# Nanobody changes at the surface of a DUF1488 family protein

An asparagine stood out at this site, a polar side chain on a helical surface rich in leucine. The target was a DUF1488 family protein from Rhodospirillales, possibly a single domain of it, and the binder was a nanobody. All structures and gains or losses in binding were computed, and none was checked by measurement.

Target sequence: MPHQKVTAVLLRFLGEAGIYFPDRDAIRFTALSGGDALDCFVTRSALEVIGCSQSDRPAALIARFQQNRALIELAATVKYQRSPAGSVIALEAGDLQDLSQDLTRRLTPSRPGKTFDMEG

Starting nanobody: QVQLQESGGGLVQAGGSLRLSCAASGSISGVLFMTWYRQAPGKQREWVATMLASGVTYYASSVEGRFTLSRDNAKNTVYLQMNSLKPEDTAVYYCNLRRLRSQYWGQGTQVTVSS

Residues were numbered sequentially along each chain, without an antibody scheme. In the starting model, binder R98 in CDR3 hydrogen-bonded to that asparagine, target N68. Binder R101 and Q103 bonded to the backbone of target V49 and Q67, respectively, and binder F33 in CDR1 rested against target A70, L71 and L74. Each round altered the best design so far, called the parent.

## The CDR loops along the helical face

In round 1, the binder change A53→P was predicted to compromise affinity severely. The CDR2 alanine had only grazed target L103, yet the variant could not be placed reliably on the target. Proline restricts the backbone and lacks an amide hydrogen, so it may have distorted the loop. The starting design remained the parent.

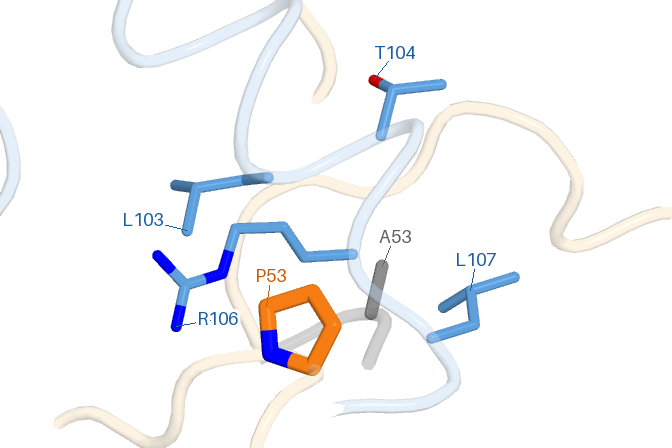
A53→P near target L103, T104, R106 and L107, with the old side chain gray, the new one orange and target residues blue. Throughout, dashed lines are the polar contacts of just the one model drawn; only those that persist from model to model count as bonds in the text.

For A53→Y with R98→L in round 2, the computed binding verdict was much worse, and the pair was dropped. No dependable complex emerged. Binder R98 had lain against target N68 and L71, and leucine could not reproduce its hydrogen bond to N68. Tyrosine also added considerable bulk near target L103, so either change could have been responsible.

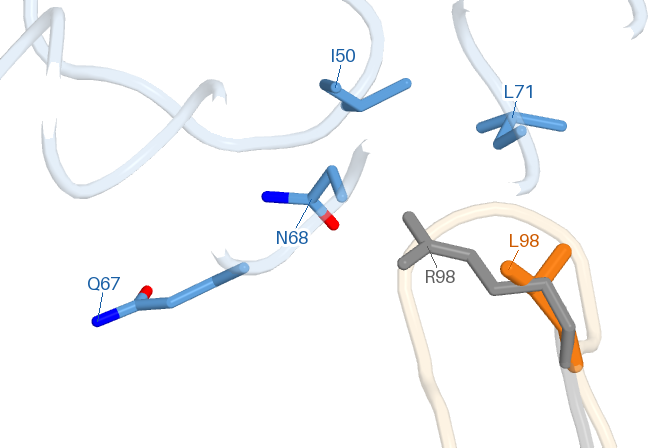
R98→L near target I50, Q67, N68 and L71, with the variant overlaid on the earlier pose.

With L32→F and R101→S in round 3, binding was expected to be far poorer. Binder L32 had nestled against target S100 and L103, while R101 had touched target I50 and bonded to the V49 backbone. A rigid ring might have crowded the first spot, and serine was probably too short for the second. The variant's position was too uncertain to tell, and the parent was kept.

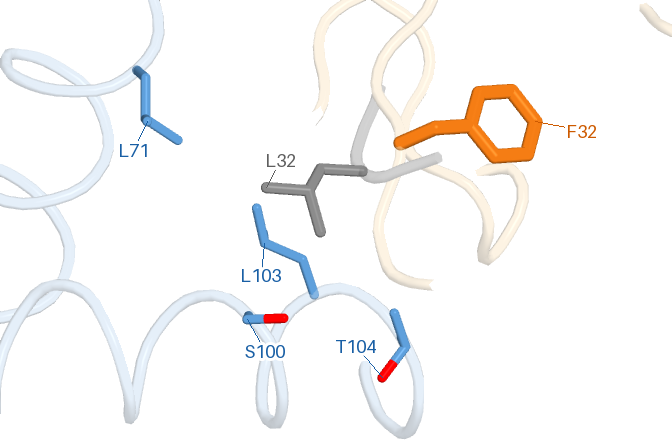
L32→F near target L71, S100, L103 and T104, with the variant overlaid on the earlier pose.

Round 4 tested L32→D alone, which was predicted to weaken affinity. The aspartate formed a hydrogen bond to target S100 but gave up the contact with L103. As the nanobody moved, its F33 traded target A70 and L74 for L99 and S100, its Y37 reached A70, and its R98 no longer lay closely against N68. The new bond apparently did not repay the cost of putting a charge on a largely nonpolar surface, and the change was discarded.

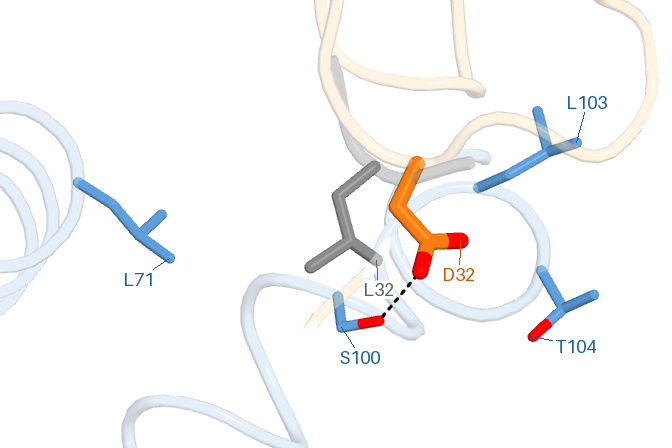
L32→D near target L71, S100, L103 and T104.

The modelled verdict on L32→W with R98→L in round 5 was a large loss of binding. No reliable arrangement was found, and neither change was retained. Tryptophan was much larger than the leucine that had fitted against target S100 and L103, and the arginine that bonded to target N68 was again absent. Their effects could not be separated.

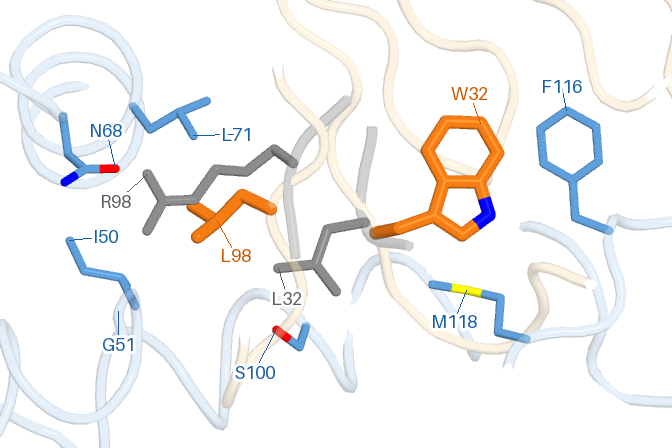
L32→W and R98→L amid target I50, N68, L71, S100 and F116.

When T57→Y and R101→S were combined in round 6, the expected binding was far poorer, and the parent stood. Binder T57 had made no lasting contact, whereas R101 had held the backbone of target V49. Losing that bond was a plausible cause, but the variant had no trustworthy placement and the tyrosine could not be excluded.

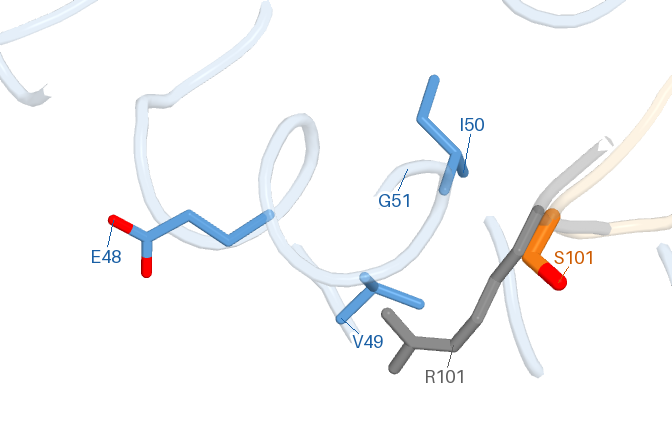
R101→S near target E48, V49, I50 and G51.

In round 7, L52→I with R101→T was predicted to reduce affinity sharply. The complex was again poorly defined, and both changes were set aside. Binder L52 had leaned on target L103, and isoleucine, which branches closer to the backbone, might have fitted there differently. Threonine, like serine, lacked the reach of arginine toward target V49 and I50.

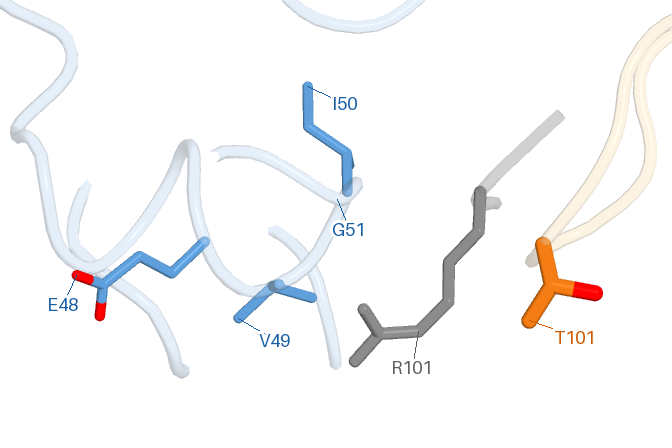
R101→T near target E48, V49, I50 and G51, with the variant overlaid on the earlier pose.

## The target's terminal loops and the CDR3 contact patch

For Y58→H in round 8, the computed verdict was worse binding, so the change was not kept. The CDR2 tyrosine had brushed target V6. The histidine held no consistent contact, and the nanobody sat differently. Its smaller, more polar ring may have been a poor match for the nonpolar loop residues nearby.

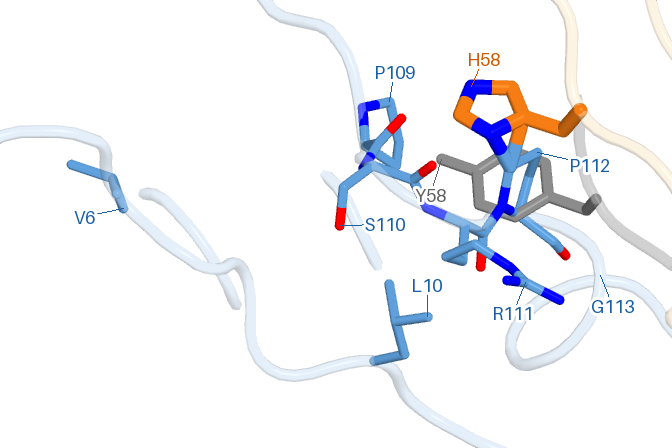
Y58→H near target V6, L10, P109 and P112.

With L100→V in round 9, binding was expected to be much poorer. Binder L100 had rested on target V49 and I50, and the valine variant found no convincing position. Valine is also hydrophobic but is one carbon shorter and branches earlier, which suggested that this patch required leucine's reach and shape. The parent was unchanged.

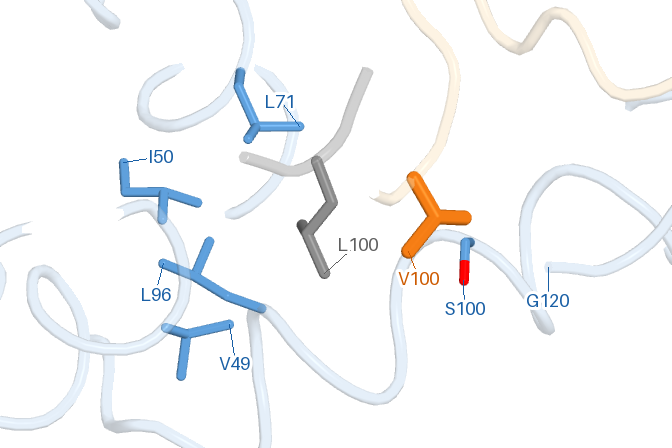
L100→V near target V49, I50, L71, L96 and S100.

Round 10 paired L52→V with G55→D, and the pair was predicted to impair affinity greatly. Valine shortened the side chain that had met target L103. Binder G55 had no regular contact, but aspartate added charge and could have restricted the CDR2 turn. Without a dependable model the loss could not be assigned to either, and both were dropped.

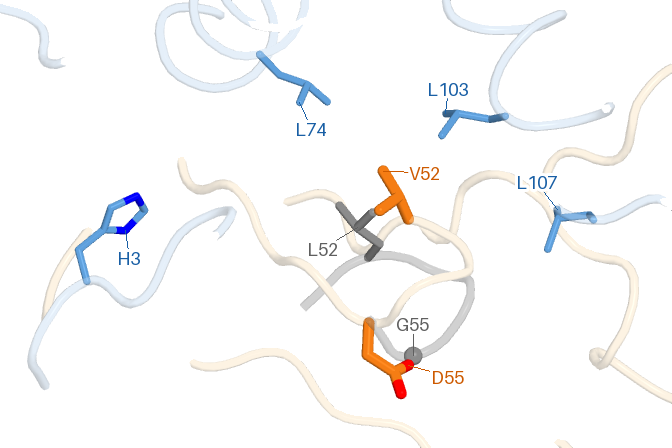
L52→V and G55→D near target H3, L74, L103 and L107.

The modelled verdict on Y58→F in round 11 was improved binding. Where the tyrosine had only skimmed target V6, the phenylalanine settled against target L107 and F116. The nanobody shifted, and its L32 lost contact with target L103. Removing the hydroxyl probably let the ring sit more comfortably among nonpolar side chains, a reading consistent with the histidine result. This variant became the parent.

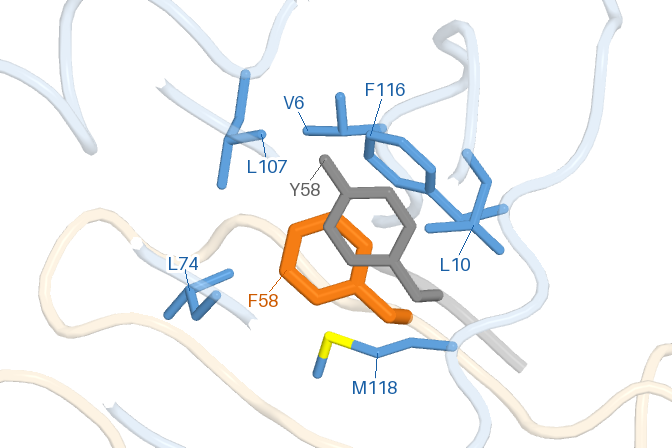
Y58→F among target V6, L10, L74, L107, F116 and M118.

## CDR2 and its CDR1 neighbors

When I28→M and V56→G were added in round 12, binding was expected to be poorer, and the parent was kept. Neither residue at binder position 28 engaged the target consistently, while glycine removed the contact between binder V56 and target V6. In the altered arrangement, binder L100 gained target L96, but binder F58 lost target L107.

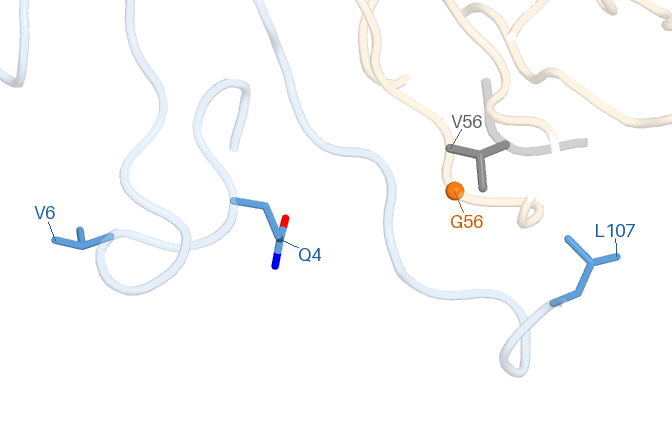
V56→G, one of the paired changes, near target Q4, V6 and L107.

Round 13 isolated V56→G, which was also predicted to lower affinity and was discarded. The contact with target V6 again disappeared and the nanobody moved. The glycine was therefore sufficient for a loss without the methionine, perhaps because it left no side chain to meet the target or made CDR2 too flexible.

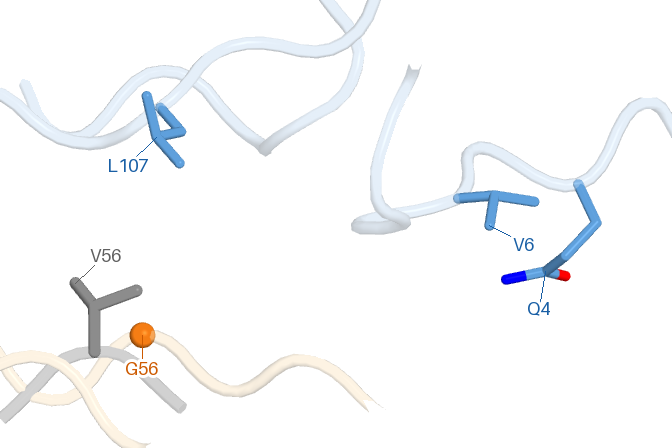
V56→G alone, near target Q4, V6 and L107.

For I28→M with S54→N in round 14, the computed binding verdict was an improvement, and the pair entered the parent. Binder S54 had no lasting contact in the previous parent, whereas the longer asparagine reached target L107. The nanobody resettled so that its L32 and A53 met target L103 and its L52 met target L74, although its F58 lost L107. Closer packing along the helices probably contributed. M28 stayed clear of the target, making N54 the likelier cause, but N54 was never tested alone.

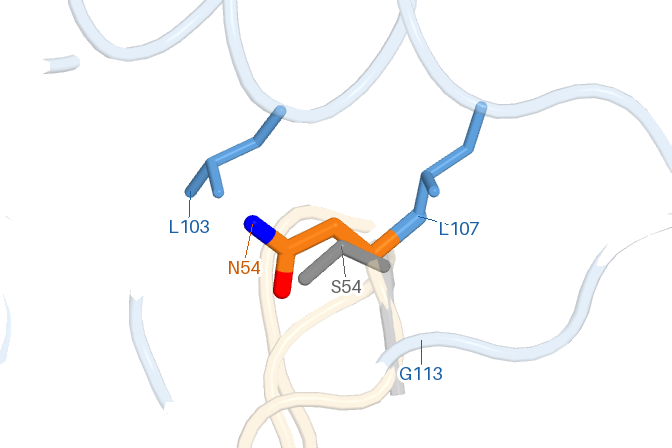
S54→N near target L103, L107 and G113, with the old binder overlaid on the new pose.

With T57→K in round 15, binding was expected to be comparable, and the parent was retained. The threonine had lightly touched target V6, and the lysine found no regular partner. A shift cost binder A53 its contact with target L103 and binder F58 its contact with target L10. The contacts did not explain why these losses had so little effect.

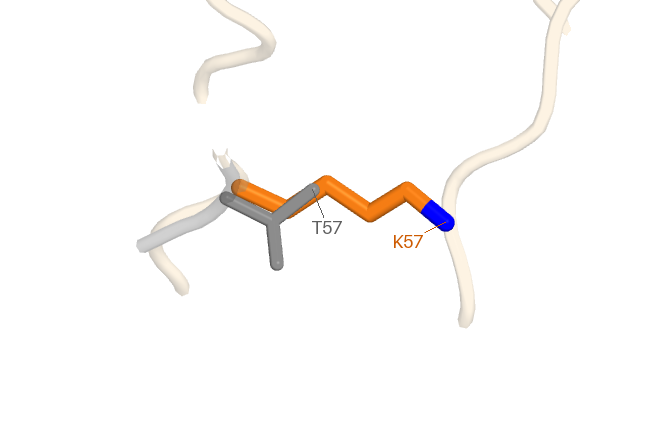
T57→K, with no target residue close enough to be drawn.

In round 16, L32→H was predicted to compromise affinity heavily and was not adopted. The leucine had fitted against target S100 and L103, while the histidine variant could not be positioned with confidence. Together with the aspartate result and the paired aromatic changes, this suggested a preference for a nonpolar side chain of moderate size.

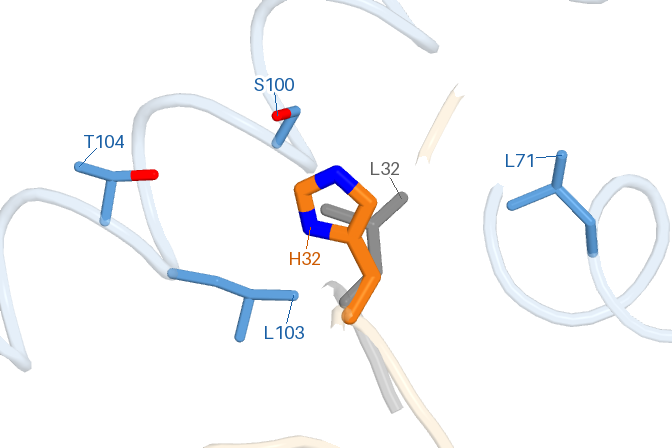
L32→H near target L71, S100, L103 and T104.

The modelled verdict on V56→E in round 17 was essentially steady binding, so the parent stayed. In this parent, valine made only glancing contact with target D117. After a shift, the glutamate lay against target K5, an opposite charge, though no salt bridge was evident. Given the glycine result, the position appeared to benefit from a side chain without requiring a nonpolar one.

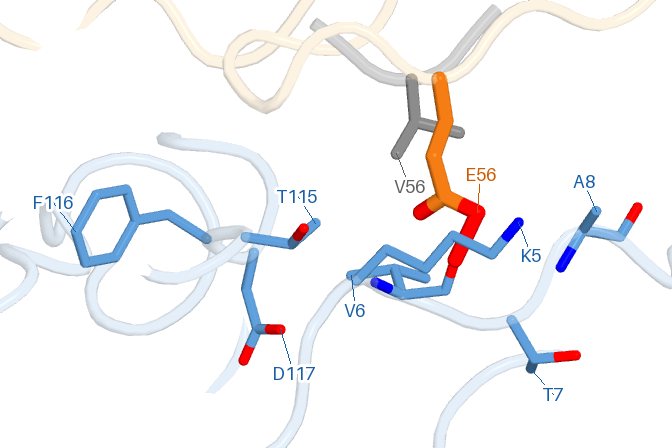
V56→E near target K5, V6, F116 and D117.

## The interface as a whole

The best design came from round 14 and carried I28→M, S54→N and Y58→F. It was predicted to bind far better than the starting nanobody, with moderate confidence in the modelled interface.

Final nanobody: QVQLQESGGGLVQAGGSLRLSCAASGSMSGVLFMTWYRQAPGKQREWVATMLANGVTFYASSVEGRFTLSRDNAKNTVYLQMNSLKPEDTAVYYCNLRRLRSQYWGQGTQVTVSS

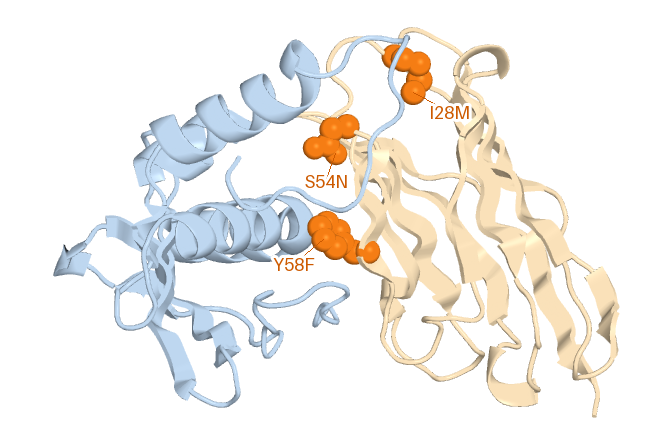
The final complex, with the target pale blue, the binder pale orange and side chains that differ from the start shown as orange spheres.

The predictions favored broad nonpolar coverage of the target's helices. Binder L32 lay against target S100 and L103, binder L100 against target V49, I50 and S100, and binder F33, which was never varied, against target A70, L71 and L74. In CDR2, the models favored a hydrophobic ring without a hydroxyl at position 58, finally facing target L10 and F116. Binder L52 bridged target L74, L103 and F116, the small A53 met target L103, and N54 reached target L107.

The favored designs also kept the CDR3 hydrogen bonds from binder R98 to target N68, from R101 to the V49 backbone and from Q103 to the Q67 backbone. Long polar side chains appeared to suit these positions, although the arginines were changed only in pairs with other residues and Q103 was untested.

Among single binder changes, the predictions disfavored aspartate or histidine at 32, proline at 53, glycine at 56, histidine at 58 and valine at 100. With less certainty, they argued against larger rings at 32, early branching at 52 and replacing either arginine with a shorter residue. Charge was tolerated at the edge, as E56 or K57, but brought no predicted gain.